Design review of an antibody Fv against a Microviridae nonstructural protein

The site on this target, a nonstructural protein from unclassified Microviridae (possibly a single domain of it), posed a mixed chemical problem. A helix presented hydrophobic side chains among charged ones, while a neighbouring stretch offered hydroxyls, backbone groups and charges of both signs. A binder had to cover the greasy surface without stranding the polar groups.

Target sequence: MTRYILYLEFPREMYLDSPSKMRKMFLDFTEYVRLFFINRNFYSFSIDYVRELILVDVNSSRYDEANSLLDELEDSLSTTKFESFYSIF

Starting Fv: VH: EVQLVESGGGLVQPGGSLRLSCAASGFTINDYRIHWVRQAPGKGLEWVASIRAEYGRTYYADSVKGRFTISADTSKNTAYLQMNSLRAEDTAVYYCARTNEEASMAYWGQGTLVTVSS VL: DIQMTQSPSSLSASVGDRVTITCRASQSILDLLAWYQQKPGKAPKLLIYSADDLQSGVPSRFSGSRSGTDFTLTISSLQPEDFATYYCQQNAGAPYTFGQGTKVEIK

Predicted starting complex, target first:
Amino acid sequence: MTRYILYLEFPREMYLDSPSKMRKMFLDFTEYVRLFFINRNFYSFSIDYVRELILVDVNSSRYDEANSLLDELEDSLSTTKFESFYSIF
Amino acid sequence: EVQLVESGGGLVQPGGSLRLSCAASGFTINDYRIHWVRQAPGKGLEWVASIRAEYGRTYYADSVKGRFTISADTSKNTAYLQMNSLRAEDTAVYYCARTNEEASMAYWGQGTLVTVSS
Amino acid sequence: DIQMTQSPSSLSASVGDRVTITCRASQSILDLLAWYQQKPGKAPKLLIYSADDLQSGVPSRFSGSRSGTDFTLTISSLQPEDFATYYCQQNAGAPYTFGQGTKVEIK
Repeated sequence: MTRYILYLEFPREMYLDSPSKMRKMFLDFTEYVRLFFINRNFYSFSIDYVRELILVDVNSSRYDEANSLLDELEDSLSTTKFESFYSIF
Repeated sequence: EVQLVESGGGLVQPGGSLRLSCAASGFTINDYRIHWVRQAPGKGLEWVASIRAEYGRTYYADSVKGRFTISADTSKNTAYLQMNSLRAEDTAVYYCARTNEEASMAYWGQGTLVTVSS
Repeated sequence: DIQMTQSPSSLSASVGDRVTITCRASQSILDLLAWYQQKPGKAPKLLIYSADDLQSGVPSRFSGSRSGTDFTLTISSLQPEDFATYYCQQNAGAPYTFGQGTKVEIK
């Protein structure tokens, strides 16, 4: 089992200046990623709304498929407002 | 003050080439997405190309892919649109634009006219 | 590619009228939509971003709303300077498609 962690990371001053705007950015990000996965019939993910993380769990037999999907997601995210802030660990 | 100034437009024959410049001031071009958007006479707006220079990412509309190349020179704080194999349908005013933090095109130059005609 | 269908193509209105322009996305774009105003011979001007957020310096008579993939720009009381062409644009991803525009003219 491989776990990927998708999240947004903002400069501290952005959090201090507008915490509700940063929360909205996370909610928009999760909805974007959720729709991306669902439209590609991928459901092996969960959202931690407290820690503000998206968790993607992949068994070893589907590792290449998941990596290809995450590469496609990264290409898609690079065209969005999230491009400066998203991370995949 | 954020400012964008396009230059390099002009009259060119079909099959010719032209390079447009977008000189930026009041911000560092490397930190923001820059778009080229064109408007044919009497027509609507059409997105052409984008660059995110810090990350080395470029994007093109299908109508220009393979013919146009967007680039940036961060030392000159300038973006470029190299247009090759020009066609009559490329005739337009070309704008460059910078995004705000929500990725919307908040700052626009004045535009530069490109006319492709025999 | 995401198509943005704008309605109407043109409209005639008087000063003081409430004007509504709509834009529909061919698929979900969340709230990643902007509205622009353009006057003849001028560059477009950003009015609304993120579907309903007013750009700095834009009068409060302009507002945006979203219902699913349907987006609306409203001018609550049309002023003489508001006669222009209005465009929606999605920024959910490249290609960053514009609607075909709505020309607002004097009745």

All structures and binding changes described here were computed predictions, not laboratory measurements. H: and L: mark the binder's heavy and light chains, and unprefixed residues belong to the target. Numbering runs sequentially along each chain rather than by an antibody scheme.

1. H:A103Y and L:A94Q enlarged two alanines of the starting design, which lay against Lys81 and Thr79 respectively. I'd call the pair a heavy loser for predicted binding. The variant could not be placed reliably on the target. One or both positions may have lacked room for a larger side chain, and the starting design remained the current lead.

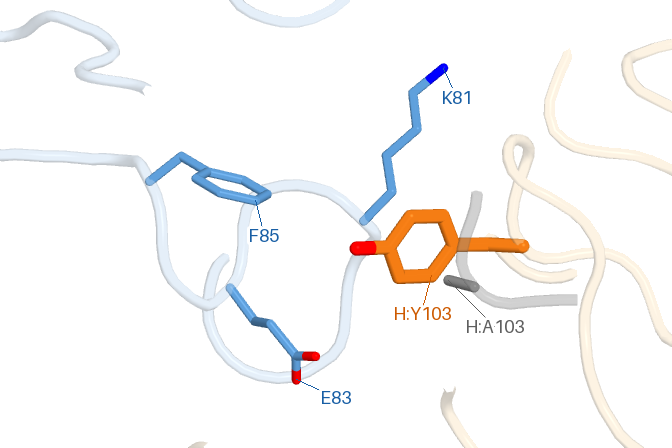
H:A103Y is shown near Lys81, Glu83 and Phe85, with the old side chain gray, the new one orange and target residues blue. Throughout, dashed lines are the polar contacts of just the one model drawn; the text follows the consensus of the predictions, so the two can differ.

2. H:E102Y replaced a glutamate salt-bridged to Lys81, and L:N91T changed a residue with no consistent target contact. The predicted verdict was destabilizing for binding. No dependable binding geometry emerged. Loss of the charge pair was a plausible cause, although L:Asn91 could also have supported its own loop.

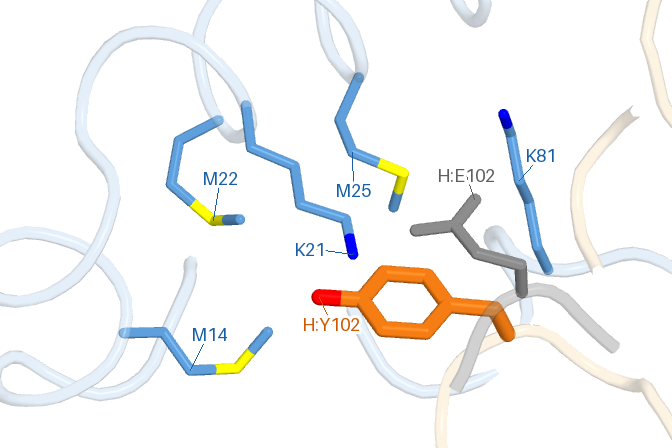
H:E102Y is shown with Met14, Lys21, Met22, Met25 and Lys81.

3. H:R52N and H:Y55L altered an arginine that salt-bridged Glu83 and hydrogen-bonded to Ser84, and a tyrosine that rested on both. When introduced into this binder, they had essentially no effect on predicted binding, and were not kept. H:Asn52 hydrogen-bonded to Glu83 and H:Leu55 lay against it. H:Arg33 and H:Arg57 gained bonds to the target's backbone, while H:Tyr59 lost one to the Ser84-neighbouring loop's entry residue, Ser78. The gains and losses apparently balanced.

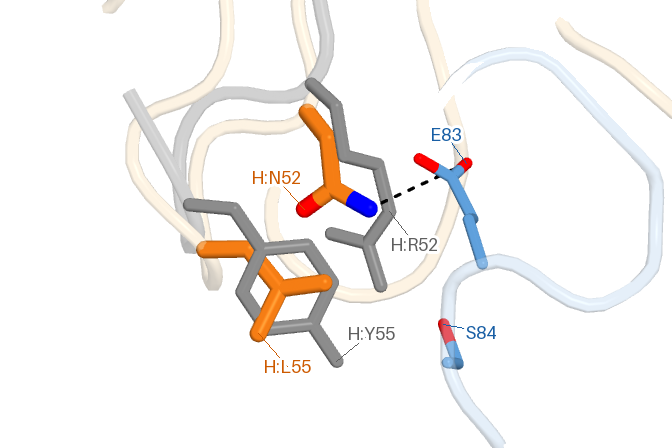
H:R52N and H:Y55L are shown beside Glu83 and Ser84.

4. H:Y59S removed a ring that covered Thr79 and hydrogen-bonded to Ser78. L:D31Y replaced an aspartate paired with Lys24 but close to the like-charged Asp28. Binding-wise, the variant was predicted to be severely impaired. Its placement was too uncertain to read contacts from. Any relief of repulsion was presumably outweighed by lost interactions or added bulk.

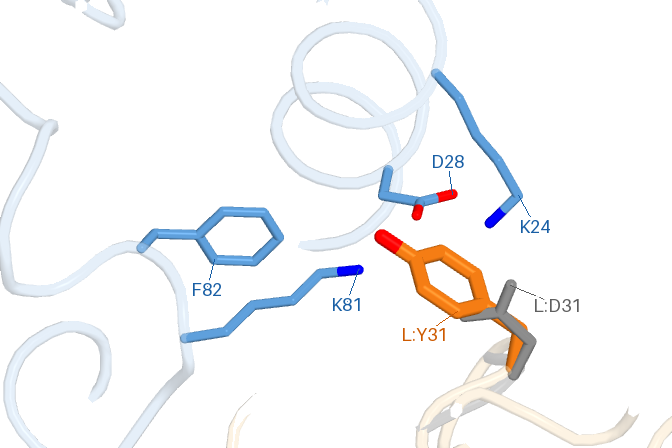
L:D31Y, overlaid on the earlier design's pose, is shown with Lys24, Asp28, Lys81 and Phe82.

5. H:R52N again replaced the arginine at Glu83 and Ser84, now alongside L:S28E, whose serine only grazed Leu35. Predicted affinity rose, and this variant became the current lead. H:Asn52 hydrogen-bonded to Glu83 and L:Glu28 leaned on Leu35, although H:Tyr59 lost its bond to the Ser78 side chain. The longer reach of glutamate's methylenes may have helped, but H:Y55L could equally have masked a benefit of the asparagine in variant 3.

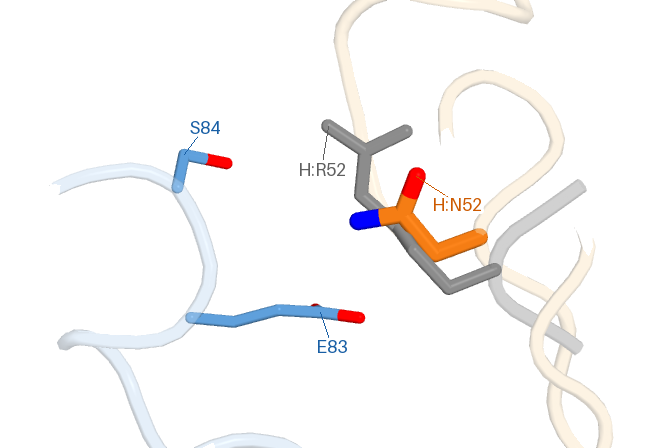
H:R52N is shown with Glu83 and Ser84.

6. H:R57N shortened an arginine that lay along Ser78 and salt-bridged Glu83, while L:D31Y again removed the partner of Lys24. I'd call this combination a loser by a wide margin for modelled binding. It gave no trustworthy complex. Surrendering salt bridges at both ends of the site may have been too costly, though neither loss was tested alone.

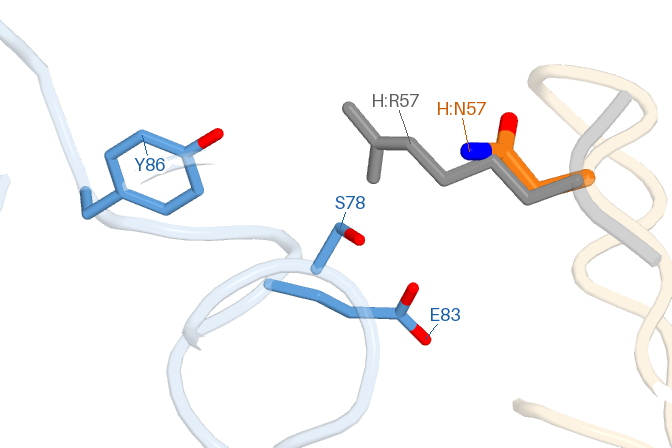
H:R57N is shown near Ser78, Glu83 and Tyr86.

7. H:R57H changed the same arginine, together with L:L32F and L:A92Y. The leucine had touched Lys81, and the alanine's backbone had hydrogen-bonded to Tyr32. The computed verdict was strongly stabilizing for binding, and all three mutations entered the current lead. L:Phe32 spread across Asp28, Tyr32, Lys81 and Phe82, L:Tyr92 settled against Tyr32, and H:His57 hydrogen-bonded to Glu83. Elsewhere, H:Asn52 gained a bond to Ser84 while H:Arg33 lost two to the target's backbone. The light-chain rings probably filled space between the target's helix and loop, though the three contributions could not be separated.

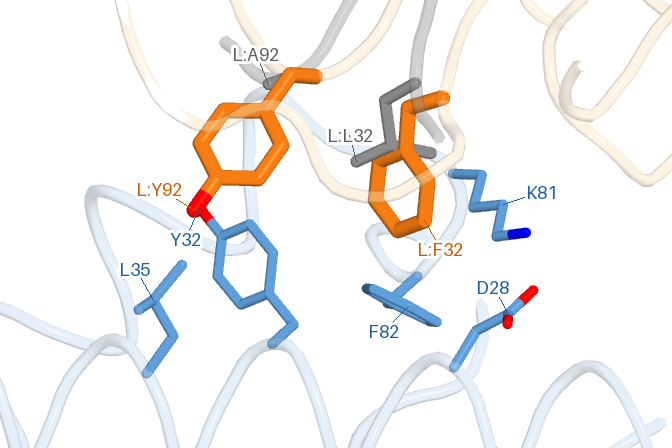
L:L32F and L:A92Y are shown among Asp28, Tyr32, Leu35, Lys81 and Phe82.

8. H:Y59R replaced the tyrosine that bonded to the Ser78 backbone and covered Ser78 and Thr79. L:L30S shrank a leucine seated on Glu31, Tyr32 and Leu35. When introduced, these mutations greatly impaired predicted binding. H:Arg59 formed a salt bridge with Asp75 and a hydrogen bond to Ser78, but L:Ser30 reached only Glu31, and L:Phe32 came off Lys81. New polar contacts apparently could not repay the lost packing.

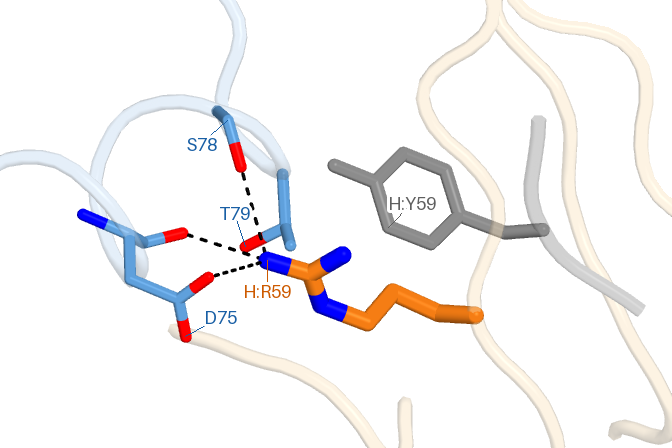
H:Y59R is shown with Asp75, Ser78 and Thr79.

9. H:Y59L and L:L30H revisited the tyrosine at Ser78 and Thr79 and the leucine on the helix. In binding terms, the variant was predicted to be much weaker. Its position on the target was unresolved. Leucine could not supply the tyrosine's hydrogen bond, and histidine may have been too polar for the patch around Tyr32 and Leu35.

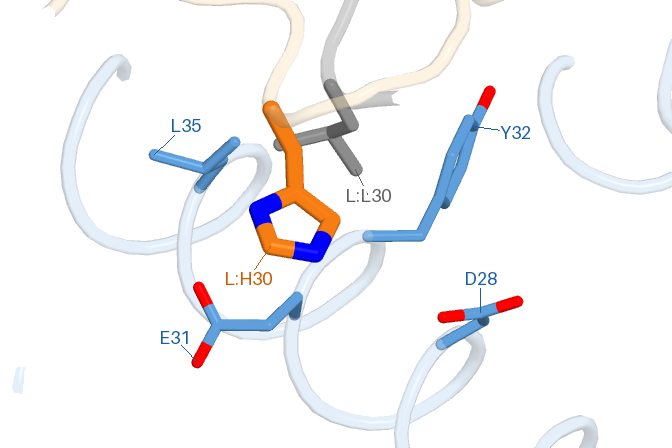
L:L30H is shown against Asp28, Glu31, Tyr32 and Leu35.

10. H:N52D, H:Y59N and L:Y92L changed, respectively, the hydrogen-bond partner of Glu83 and Ser84, the ring over Ser78 and Thr79, and a ring on Tyr32. Expected affinity fell sharply relative to the current lead. No contacts could be assigned with confidence. An aspartate facing Glu83 probably introduced repulsion, on top of the removal of two aromatic surfaces.

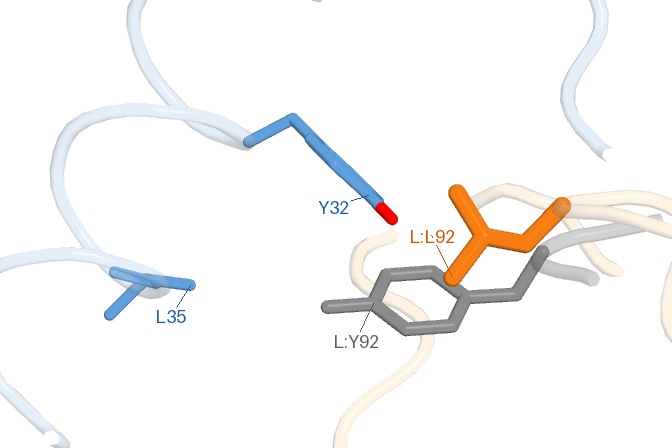
L:Y92L is shown beside Tyr32 and Leu35.

11. H:Y55F and H:Y59W replaced tyrosines bonded to the backbones of Ser84 and Ser78, and L:D53S changed an aspartate that only brushed Lys24. I'd call the set a major loser for predicted binding. H:Phe55 stayed on Ser84, H:Trp59 covered Ser78, Thr79 and Glu83, and L:Ser53 made no lasting contact. Both backbone bonds were gone, suggesting that ring surface was no substitute for a well-placed hydroxyl at one or both positions.

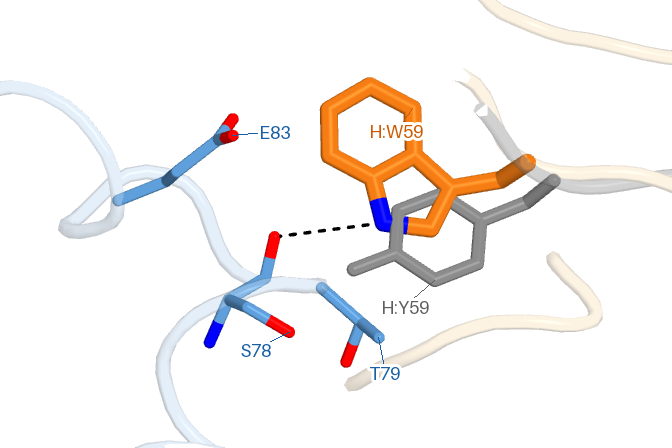
H:Y59W is shown with Ser78, Thr79 and Glu83.

12. H:Y55W enlarged the tyrosine at Ser84, while L:L30V and L:Y92V shortened residues that together covered Glu31, Tyr32 and Leu35. The modelled verdict was severely destabilizing for binding. The Fv found no convincing orientation. The valines may have fallen short of the helix, or the tryptophan may have crowded the loop.

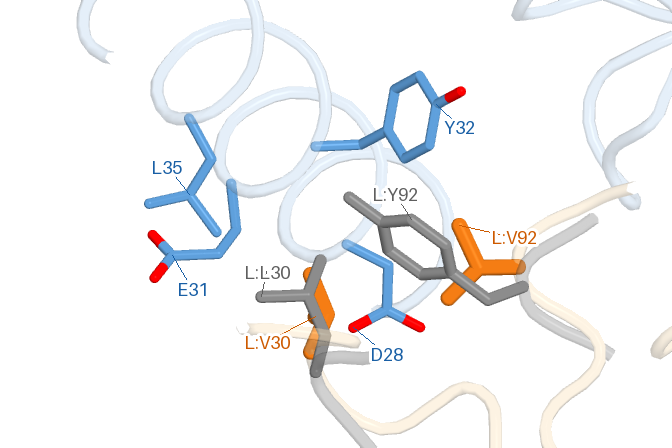
L:L30V and L:Y92V are shown with Asp28, Glu31, Tyr32 and Leu35.

13. H:E54K reversed a charge that had no regular target partner, and H:H57R restored arginine where histidine had hydrogen-bonded to Glu83. Introduced together, they improved predicted binding and were carried into the current lead. H:Arg57 regained the Glu83 salt bridge and hydrogen-bonded to Ser78, although H:Asn52 and H:Tyr55 lost their bonds to Ser84. H:Lys54 still made no steady contact. The salt bridge was the most visible explanation, but the lysine may have added longer-range attraction to Glu83.

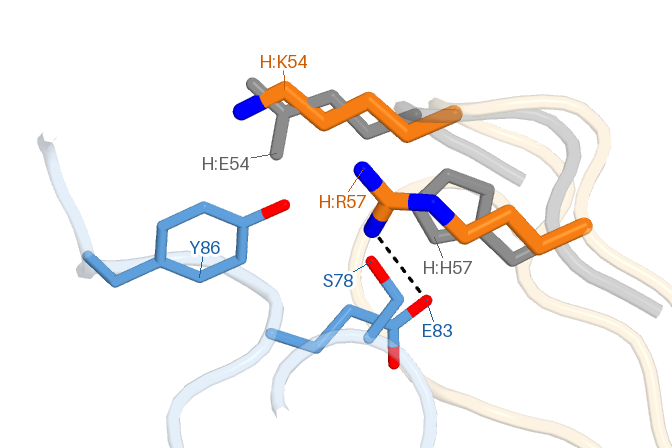
H:H57R and H:E54K are shown with Ser78, Glu83 and Tyr86.

14. H:Y59L removed the tyrosine bonded to the Ser78 backbone, H:E102H replaced the glutamate paired with Lys81 near Asp28, and L:S50Y enlarged a serine that scarcely reached Lys24. Binding-wise, the variant was heavily impaired in the prediction. Yet L:Tyr50 engaged Lys24, Met25, Asp28 and Lys81, H:His102 touched Met25 and hydrogen-bonded to Lys81, and H:Leu59 still covered Thr79. These contacts seemingly failed to offset losing the Ser78 backbone bond and the salt bridges from H:Glu102 to Lys81 and L:Asp31 to Lys24.

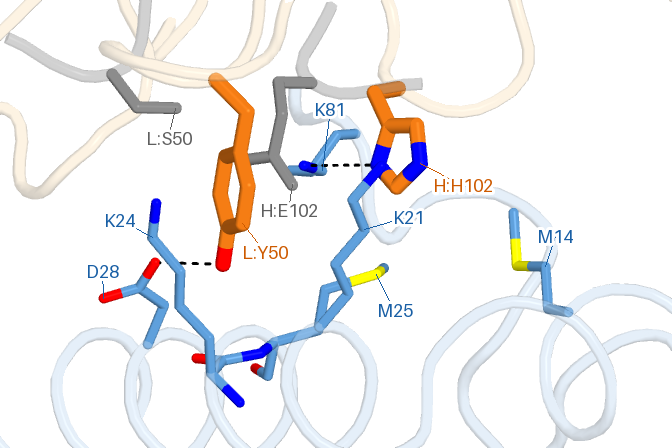
L:S50Y and H:E102H are shown among Met14, Lys21, Lys24, Met25, Asp28 and Lys81.

15. H:N52H and L:Y96L replaced residues hydrogen-bonded to Glu83 and the Thr79 backbone, respectively. Computed affinity fell relative to the current lead. H:His52 touched Glu83 without bonding to it, L:Leu96 had no stable contact, and H:Tyr59 let go of the Ser78 backbone. A thinner hydrogen-bond network along this stretch was the likely cause.

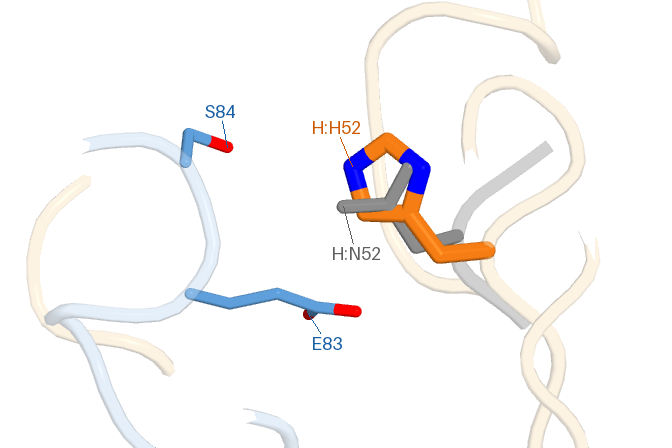
H:N52H is shown beside Glu83 and Ser84.

16. H:Y55L, L:E28S and L:Y92A trimmed side chains resting on Ser84, Leu35 and Tyr32, respectively. I'd call the trio a substantial loser for expected binding. Only glancing contacts remained at all three positions. Because H:Y55L had been tolerated in variant 3, albeit in another background, suspicion fell mainly on the lost light-chain packing against the helix.

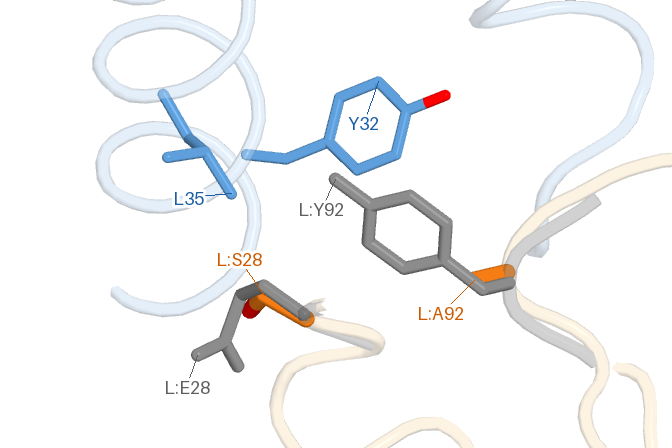
L:Y92A and L:E28S are shown with Tyr32 and Leu35.

17. H:R57I replaced the arginine holding Ser78 and Glu83, and L:F32Q replaced the ring spanning Asp28, Tyr32, Lys81 and Phe82. The predicted verdict was strongly destabilizing for binding. H:Ile57 merely skimmed Ser78, L:Gln32 hardly reached Lys81 and Phe82, and H:Tyr59 shifted its bond from the backbone of Ser78 to its side chain. Both mutations probably cost something, although variant 7 had fared well without the arginine's salt bridge.

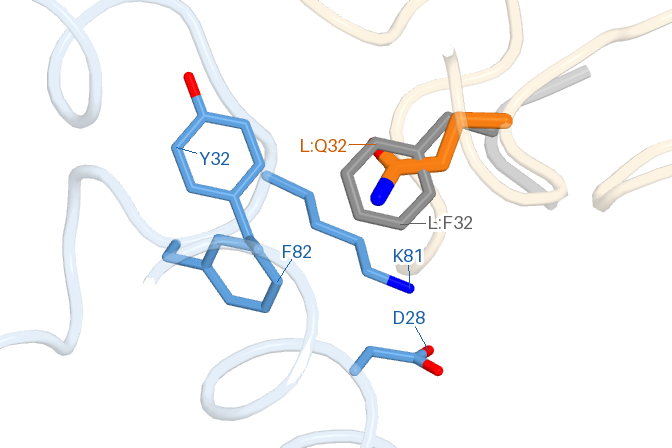
L:F32Q is shown among Asp28, Tyr32, Lys81 and Phe82.

The best design overall was variant 13, predicted to bind far better than the start. It carried H:R52N, H:E54K, L:S28E, L:L32F and L:A92Y, with H:Arg57 back to its original identity.

Final Fv: VH: EVQLVESGGGLVQPGGSLRLSCAASGFTINDYRIHWVRQAPGKGLEWVASINAKYGRTYYADSVKGRFTISADTSKNTAYLQMNSLRAEDTAVYYCARTNEEASMAYWGQGTLVTVSS VL: DIQMTQSPSSLSASVGDRVTITCRASQEILDFLAWYQQKPGKAPKLLIYSADDLQSGVPSRFSGSRSGTDFTLTISSLQPEDFATYYCQQNYGAPYTFGQGTKVEIK

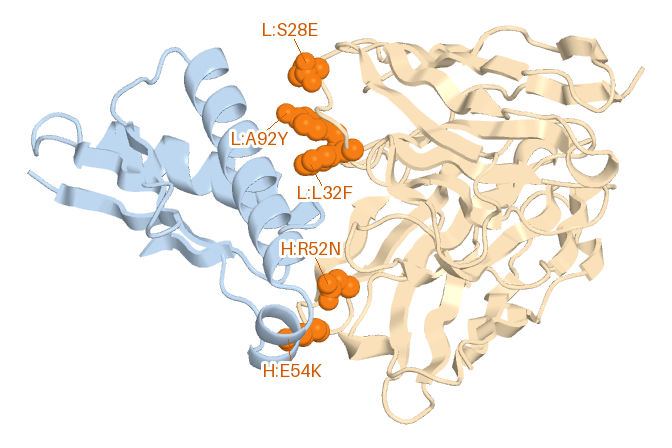
The whole final complex is shown with the target pale blue, the binder pale orange and the side chains that differ from the start as orange spheres.

Every variant combined mutations, so the preferences at individual positions remained inferences. On the helix side, the predictions favored broad packing: aromatic L:Phe32 and L:Tyr92 around Tyr32, hydrophobic L:Leu30 on Glu31 and Tyr32, and a side chain as long as L:Glu28 to reach Leu35. From Ser78 to Ser84, they favored specific polar partners. H:Tyr59 and L:Tyr96 bonded to the backbones of Ser78 and Thr79, while H:Arg33, H:Arg57 and neutral H:Asn52 surrounded Glu83 and H:Tyr55 covered Ser84. Acidic H:Glu102 and L:Asp31 answered Lys81 and Lys24.

The predictions disfavored variants that put bulk at H:Ala103 and L:Ala94, an acid opposite Glu83, or smaller side chains against the helix. Every variant that replaced H:Tyr59 fared far worse, including one that kept an aromatic ring. The favored way to add contact surface was to fill in around Tyr32 while preserving the backbone bonds of H:Tyr59 and L:Tyr96 and the salt bridges to both lysines.